# Substitutions in a minibinder against avian LSm1

The surface covered by this 93-residue minibinder centres on an exposed β-strand edge of avian LSm1, the U6 snRNA-associated Sm-like protein. A short N-terminal helix lies to one side, and a leucine-rich sheet face bordered by arginines lies to the other.

Target sequence: MNYMPGTASLIQDIDKKHLVLLRDGRTLIGYLRSIDQFANLVLHQTVERIHVGKKYGDIPRGIFVVRGENVVLLGEIDLEKESDTPLQQVSIEEILEEQRVEQQAKQESEKLKVQALKERGLSVPRADTLDEY

Starting binder: GPDRIILDFEPDPDDPDRVRVRVRIINNSGIPIDVRRRIDGDHLFLTIRIGGRTIRLTIVNINEFMGMIIEIDLMYPNVVVVRAEGITLTLRR

This is the structural model for those sequences.
Amino acid sequence: MNYMPGTASLIQDIDKKHLVLLRDGRTLIGYLRSIDQFANLVLHQTVERIHVGKKYGDIPRGIFVVRGENVVLLGEIDLEKESDTPLQQVSIEEILEEQRVEQQAKQESEKLKVQALKERGLSVPRADTLDEY
Amino acid sequence: GPDRIILDFEPDPDDPDRVRVRVRIINNSGIPIDVRRRIDGDHLFLTIRIGGRTIRLTIVNINEFMGMIIEIDLMYPNVVVVRAEGITLTLRR
């Protein structure tokens, strides 16, 4: 990882609760305890938050170190307004089951689209072939 | 649909190793939206004001997004957790 100019401006974010979006799509919520010149982060009291529909669940991660190259976005959480959300917090077990059900329904919907096209004599174009008919 | 902030990361004509950031606002709610941006080194600092609320976001290492677009959905602008949770990041090339 290369030095990232402007990282000193992030010092104002230390000891505040943040949402951190990673390049792989994971969302972390925790207290930002240190930032180095490469934007590597150390978070404390960290949870990984999973959202499904209007529900979310938190997986405890404790002390979590993030390499700067994997950070996309930092959002400061306003502790006074944190509870003002229309989303329902559920247990880890429930959110993981909701995630599984959502993924399964998505796969079934895709199967039905492919089946309907086949029954009508249509093919689904593949991006890497781009066949012309 | 939701209000959105669209960030377009274009090559800087004066320095091809760096980005120039264009900001567009899609306002479907009719609530006035103000976006201020500041680039300091490799980071973009955004301050978004909507409905009397202030949302502070930082996009880190922005030169890695050259040629890309980031969309920020503002579904829940008045709750810190919702502010961050209601933001949907879509990376497109």

Binder strand 5 pairs with that edge, with R56, T58 and V60 making backbone hydrogen bonds to target E76, L74 and V72. Binder H43 and F45 lie against the helix, while A84 and L89 rest on the target's sheet.

Each step alters the reference, meaning the best design so far, and is compared with it. All structures and changes in binding are computed, and none has been checked by measurement.

## Step 1: A84->F

If A84->F is made, binding is likely to be poorer. The alanine, on binder strand 7, rests on target L19, whereas the phenylalanine finds no lasting partner and the binder shifts. The ring may not fit where the methyl group sits.

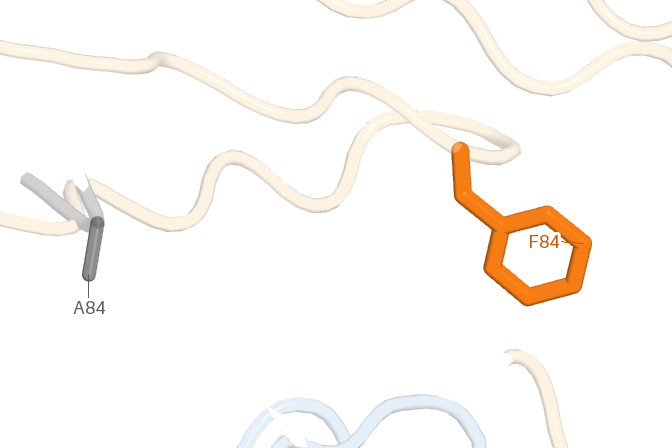
A84->F, with the old side chain gray and the new one orange; target residues, blue in close-ups, are too distant to appear here. These views use one predicted model apiece and draw its polar contacts as dashes; the discussion ignores those that don't recur across predictions.

## Step 2: R92->I

With R92->I in place, predicted binding is about the same as for the reference. The arginine on binder strand 8 has no consistent contact, while isoleucine lies against target R49 and L87. That extra packing brings no evident benefit, and the substitution is not kept.

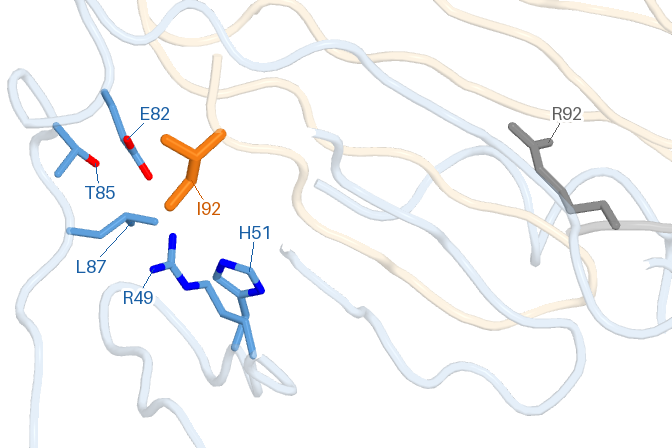
R92->I with target R49, H51, T85 and L87.

## Step 3: L57->Q/N61->V/R83->Y/E85->H

Adding L57->Q/N61->V/R83->Y/E85->H is expected to make binding much weaker. In the reference, binder L57 touches target L73, N61 touches target M4, R83 grazes target I77, and E85 forms a salt bridge with target R49. The variant cannot be placed reliably. Losing both a hydrophobic contact and a charge pair could explain this, but no single substitution can be blamed.

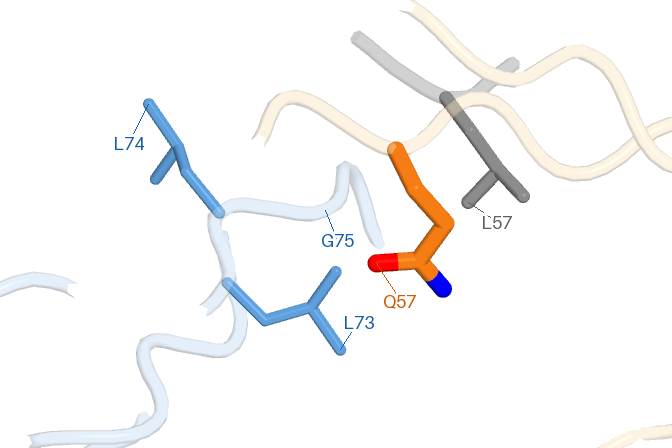
L57->Q with target L73, L74 and G75.

## Step 4: V60->Y

If the binder takes on V60->Y, its engagement with the target will likely be severely impaired. The valine fits against target V71 and L74 while its backbone pairs with V72. With tyrosine, no trustworthy binding mode emerges, perhaps because the large ring holds the two strands apart.

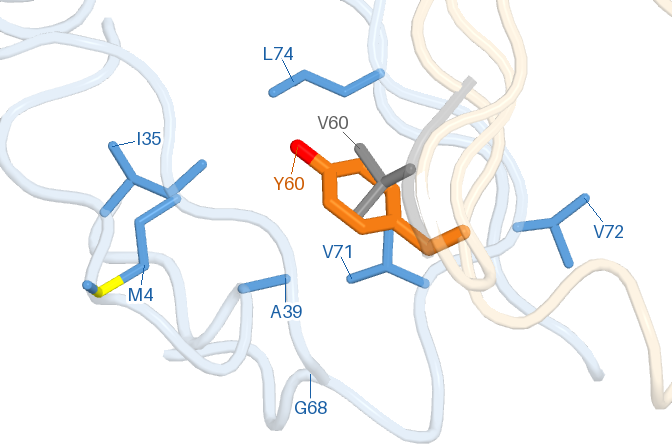
V60->Y with target M4, A39, V71, V72 and L74.

## Step 5: T58->L

Variant T58->L is predicted to be strongly affinity-lowering. The threonine sits midway along the paired strand, bonded to the backbone of target L74 and touching L10 on the target's helix. The leucine variant has no well-defined position. Threonine is compact and β-branched, which suits a strand, and leucine may be too long here.

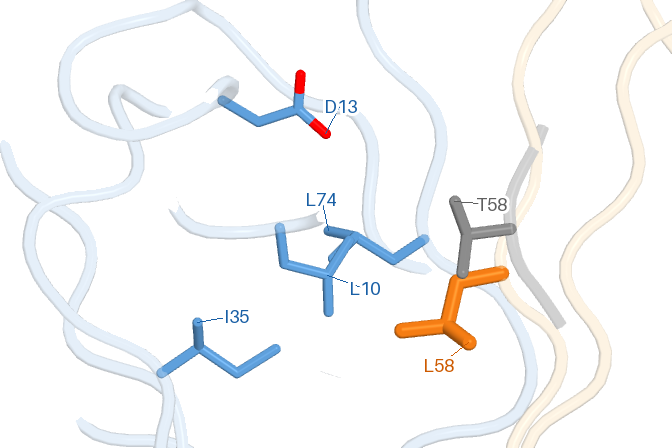
T58->L with target L10, D13, I35 and L74.

## Step 6: D42->M

If D42->M were made, binding would probably be compromised. This binder loop residue touches target M4 and shares a backbone hydrogen bond with target P5. Methionine reaches target F38 instead, and the binder moves, its H43 letting go of target M4, G6 and T7. New contacts, including a hydrogen bond from binder R38 to target S9, apparently do not compensate.

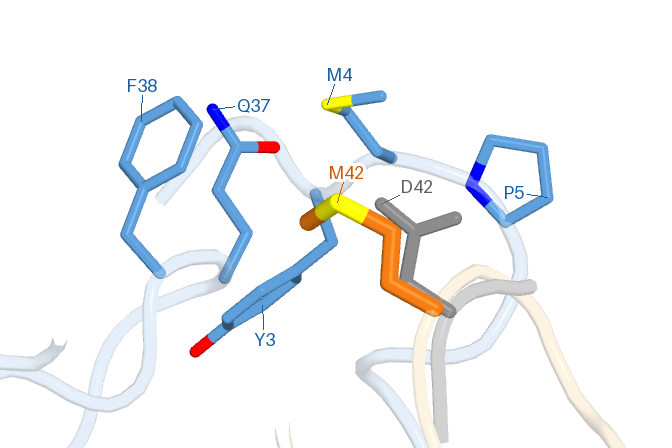
D42->M with target M4, P5, Q37 and F38.

## Step 7: D40->Y

If D40->Y is made, binding is likely to be far poorer. The aspartate on binder strand 3 hydrogen-bonds to target S9, and the tyrosine variant yields no dependable complex. A bulky ring in place of that short polar group plausibly crowds the helix.

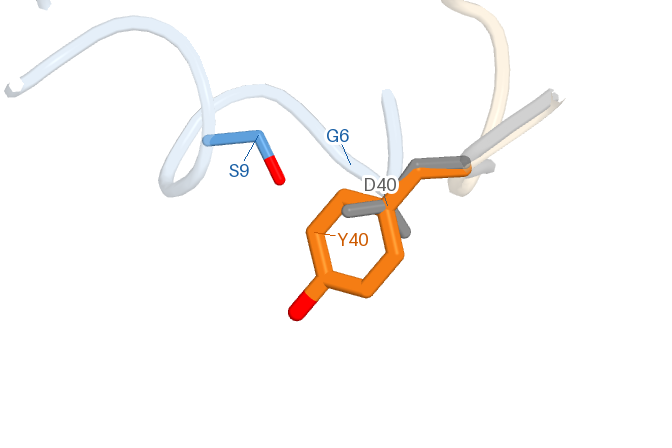
D40->Y, overlaid on the reference complex, with target G6 and S9.

## Step 8: T58->R

With T58->R in place, modelled binding is weaker than for the reference. Arginine keeps the threonine's backbone pairing and adds hydrogen bonds to target G6 and S9 and a salt bridge to target D13. However, the binder shifts, and its D40, D42 and H43 lose their hydrogen bonds to the helix. The long side chain seems to gain contacts at its neighbours' expense.

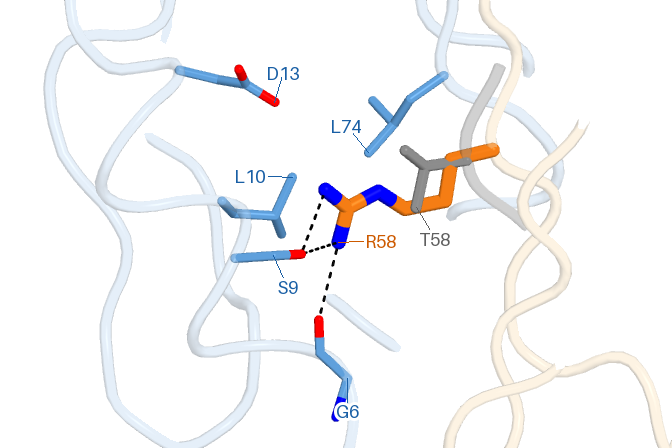
T58->R with target G6, S9, L10, D13 and L74.

## Step 9: I59->F

Adding I59->F is expected to make binding weaker. Both side chains lean from binder strand 5 onto target L73, so the contacts offer little explanation. The binder does move, possibly to make room for the ring.

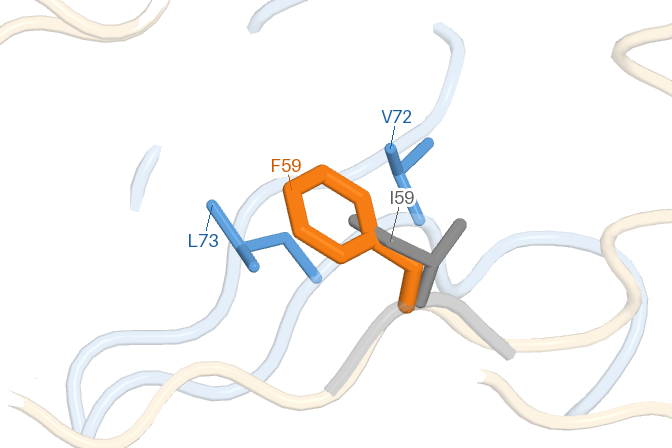
I59->F with target V72 and L73.

## Step 10: T58->K

If the binder takes on T58->K, its engagement will likely be greatly impaired. The complex is too uncertain to show what replaces the threonine's contacts with target L10 and L74. Leucine, arginine and lysine all fare worse here, suggesting that length or loss of β-branching matters more than charge.

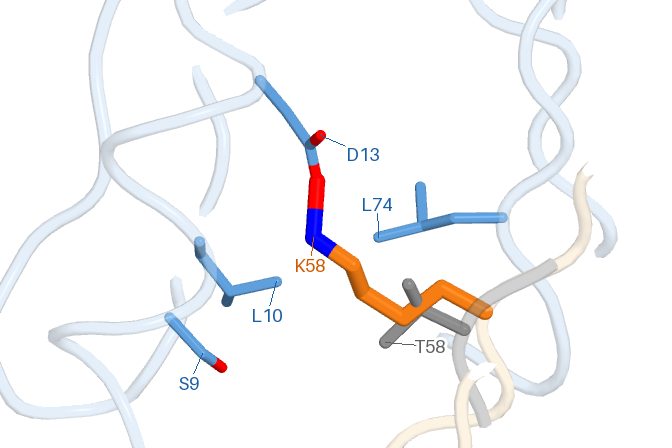
T58->K with target S9, L10, D13 and L74.

## Step 11: N78->E

Variant N78->E is predicted to be affinity-preserving. The asparagine, in a binder loop, only brushes target K81 and D84, while glutamate hydrogen-bonds to target T85. As the binder resettles, its L91 takes over from L89 against target L21, its R92 reaches target H51, and its L57 leaves target L73. Gains and losses appear to cancel, and the reference stays.

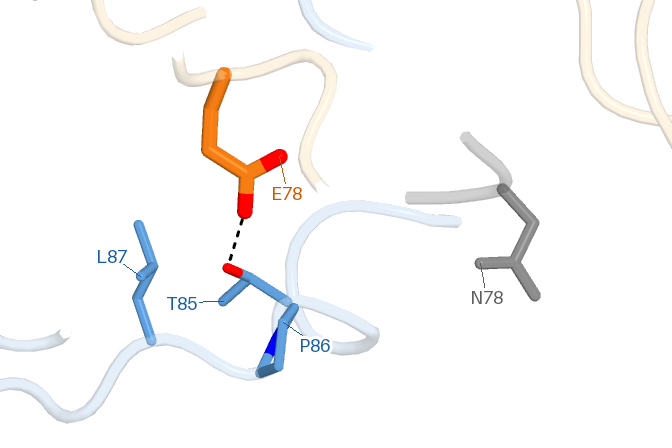
N78->E with target T85, P86 and L87.

## Step 12: T58->M/I59->W/V81->R/R83->N

If T58->M/I59->W/V81->R/R83->N were made, binding would probably suffer. Binder M58 keeps the backbone bond to target L74 but no longer touches L10, and binder W59 spreads over target V72 as well as L73. Binder positions 81 and 83 lose their glancing contact with target I77. The binder also shifts and gives up hydrogen bonds to target P5 and S9. The individual effects cannot be separated.

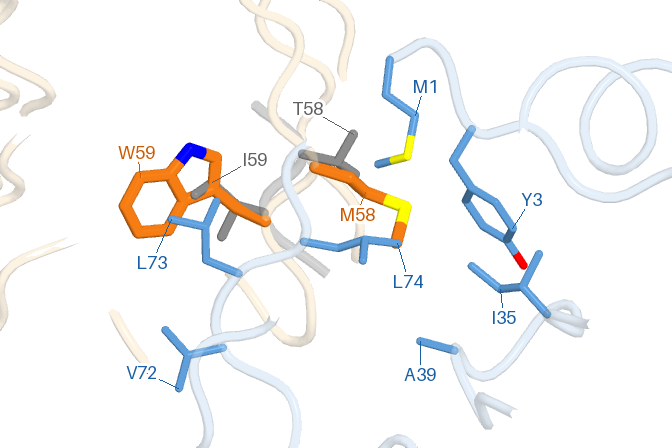
T58->M and I59->W with target A39, V72, L73 and L74.

## Step 13: V82->Q

If V82->Q is made, binding is likely to be comparable. The valine on binder strand 7 has no regular partner, and glutamine just skims target D84. The binder moves and loses contacts with target M4, P5 and T7, and it is unclear why this costs so little. The starting design remains the reference.

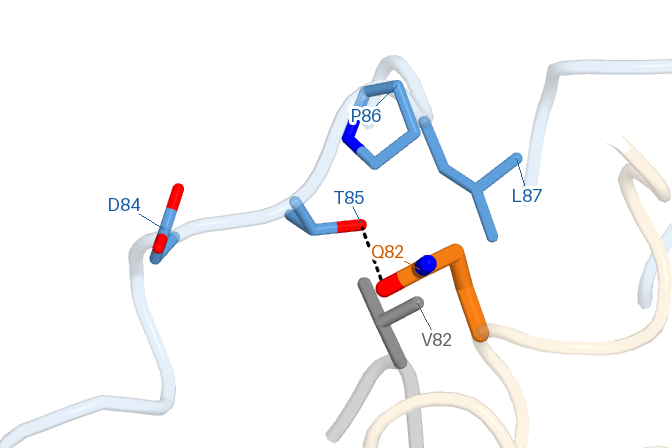
V82->Q with target D84, T85, P86 and L87.

## Step 14: F65->Y/A84->F/L89->R/R92->I

With F65->Y/A84->F/L89->R/R92->I in place, predicted binding is stronger than for the reference, and all four are carried forward. Binder Y65, in a loop, adds target R23 to the existing contact with V72. Binder F84 covers target L21, R23 and V72 instead of L19. On strand 8, binder R89 keeps the leucine's contact with target L21, hydrogen-bonds to the backbone of target G25 and forms a salt bridge with target D131. Binder I92 gains target T85 and L87.

The binder shifts, trading some helix contacts for others. Alone, A84->F is unfavourable and R92->I neutral, so the gain may come from the other two substitutions or from the combination.

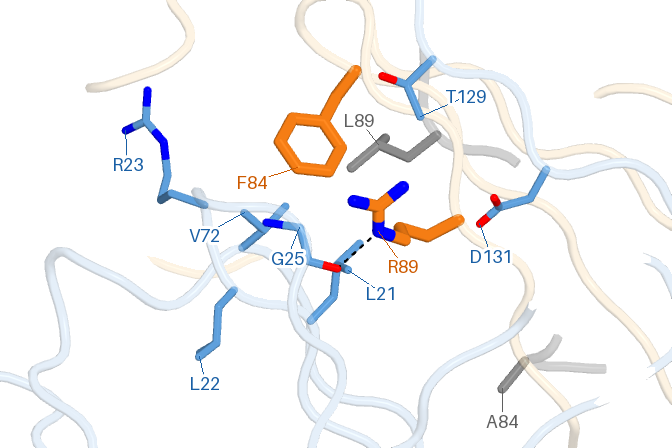
L89->R and A84->F with target L21, R23, G25, V72 and D131.

## Step 15: H43->L

Adding H43->L is expected to make binding tighter, and this variant becomes the reference. After the preceding shift, the histidine on binder strand 4 touches only target L10, whereas leucine covers G6, T7 and L10. With the histidine's hydrogen bond already gone, a nonpolar side chain probably suits this helix face better. Binder T58 also regains target L10, though binder D40 and R56 lose hydrogen bonds to the target.

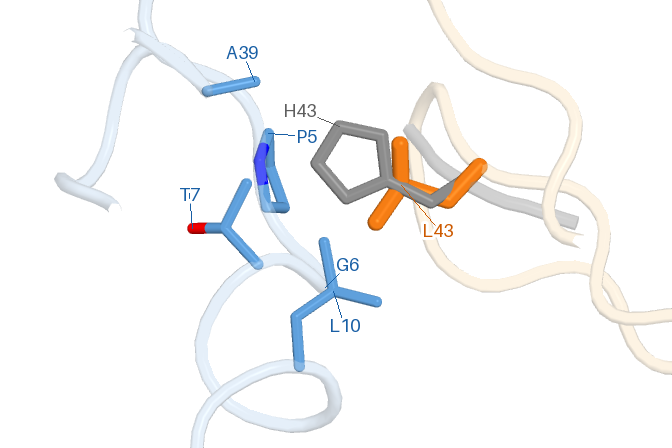
H43->L with target G6, T7 and L10.

## Step 16: R93->L

If the binder takes on R93->L, its engagement will likely be enhanced, and the substitution is kept. The binder's C-terminal arginine hydrogen-bonds to the backbone of target E76. Leucine instead settles onto target L19 and G75, presumably burying more of the hydrophobic sheet face. The hydrogen bonds from binder D40 to target S9 and from binder R56 to target E76 also return.

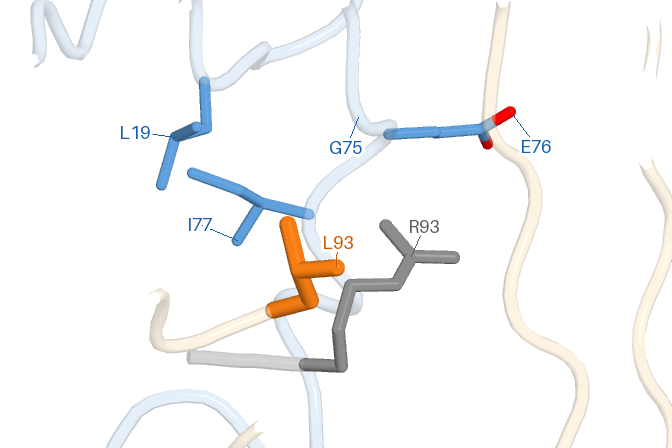
R93->L with target L19, G75, E76 and I77.

## The best design and what LSm1 favors

The best design carries H43->L/F65->Y/A84->F/L89->R/R92->I/R93->L. It is predicted to bind far better than the starting design, and its interface is modelled with confidence.

Final binder: GPDRIILDFEPDPDDPDRVRVRVRIINNSGIPIDVRRRIDGDLLFLTIRIGGRTIRLTIVNINEYMGMIIEIDLMYPNVVVVRFEGITRTLIL

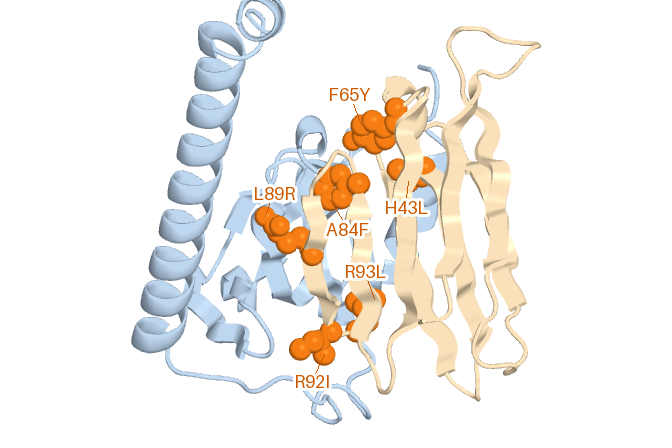
The final complex, with the target pale blue, the binder pale orange and the substituted side chains as orange spheres.

The predictions favor an undisturbed strand pairing between binder positions 56 to 60 and target V72 to E76. The β-branched T58, I59 and V60 of the binder outperform every replacement tried, so longer or aromatic side chains are best avoided there, even when they offer new contacts.

Against the target's helix, the models prefer a short hydrogen-bonding side chain at binder position 40, aspartate over methionine at 42 and, in the final arrangement, leucine at 43, which shares target L10 with binder F45.

Over the target's sheet and adjoining loop, they favor nonpolar cover: binder L93 on target L19, binder F84 on target L21 and V72, and binder I92 on target L87. Binder R89 combines packing against target L21 with a hydrogen bond to the G25 backbone. Support for F84, R89 and I92 comes only as a set with Y65, so the predictions favor keeping that group together and argue against introducing the ring at position 84 by itself.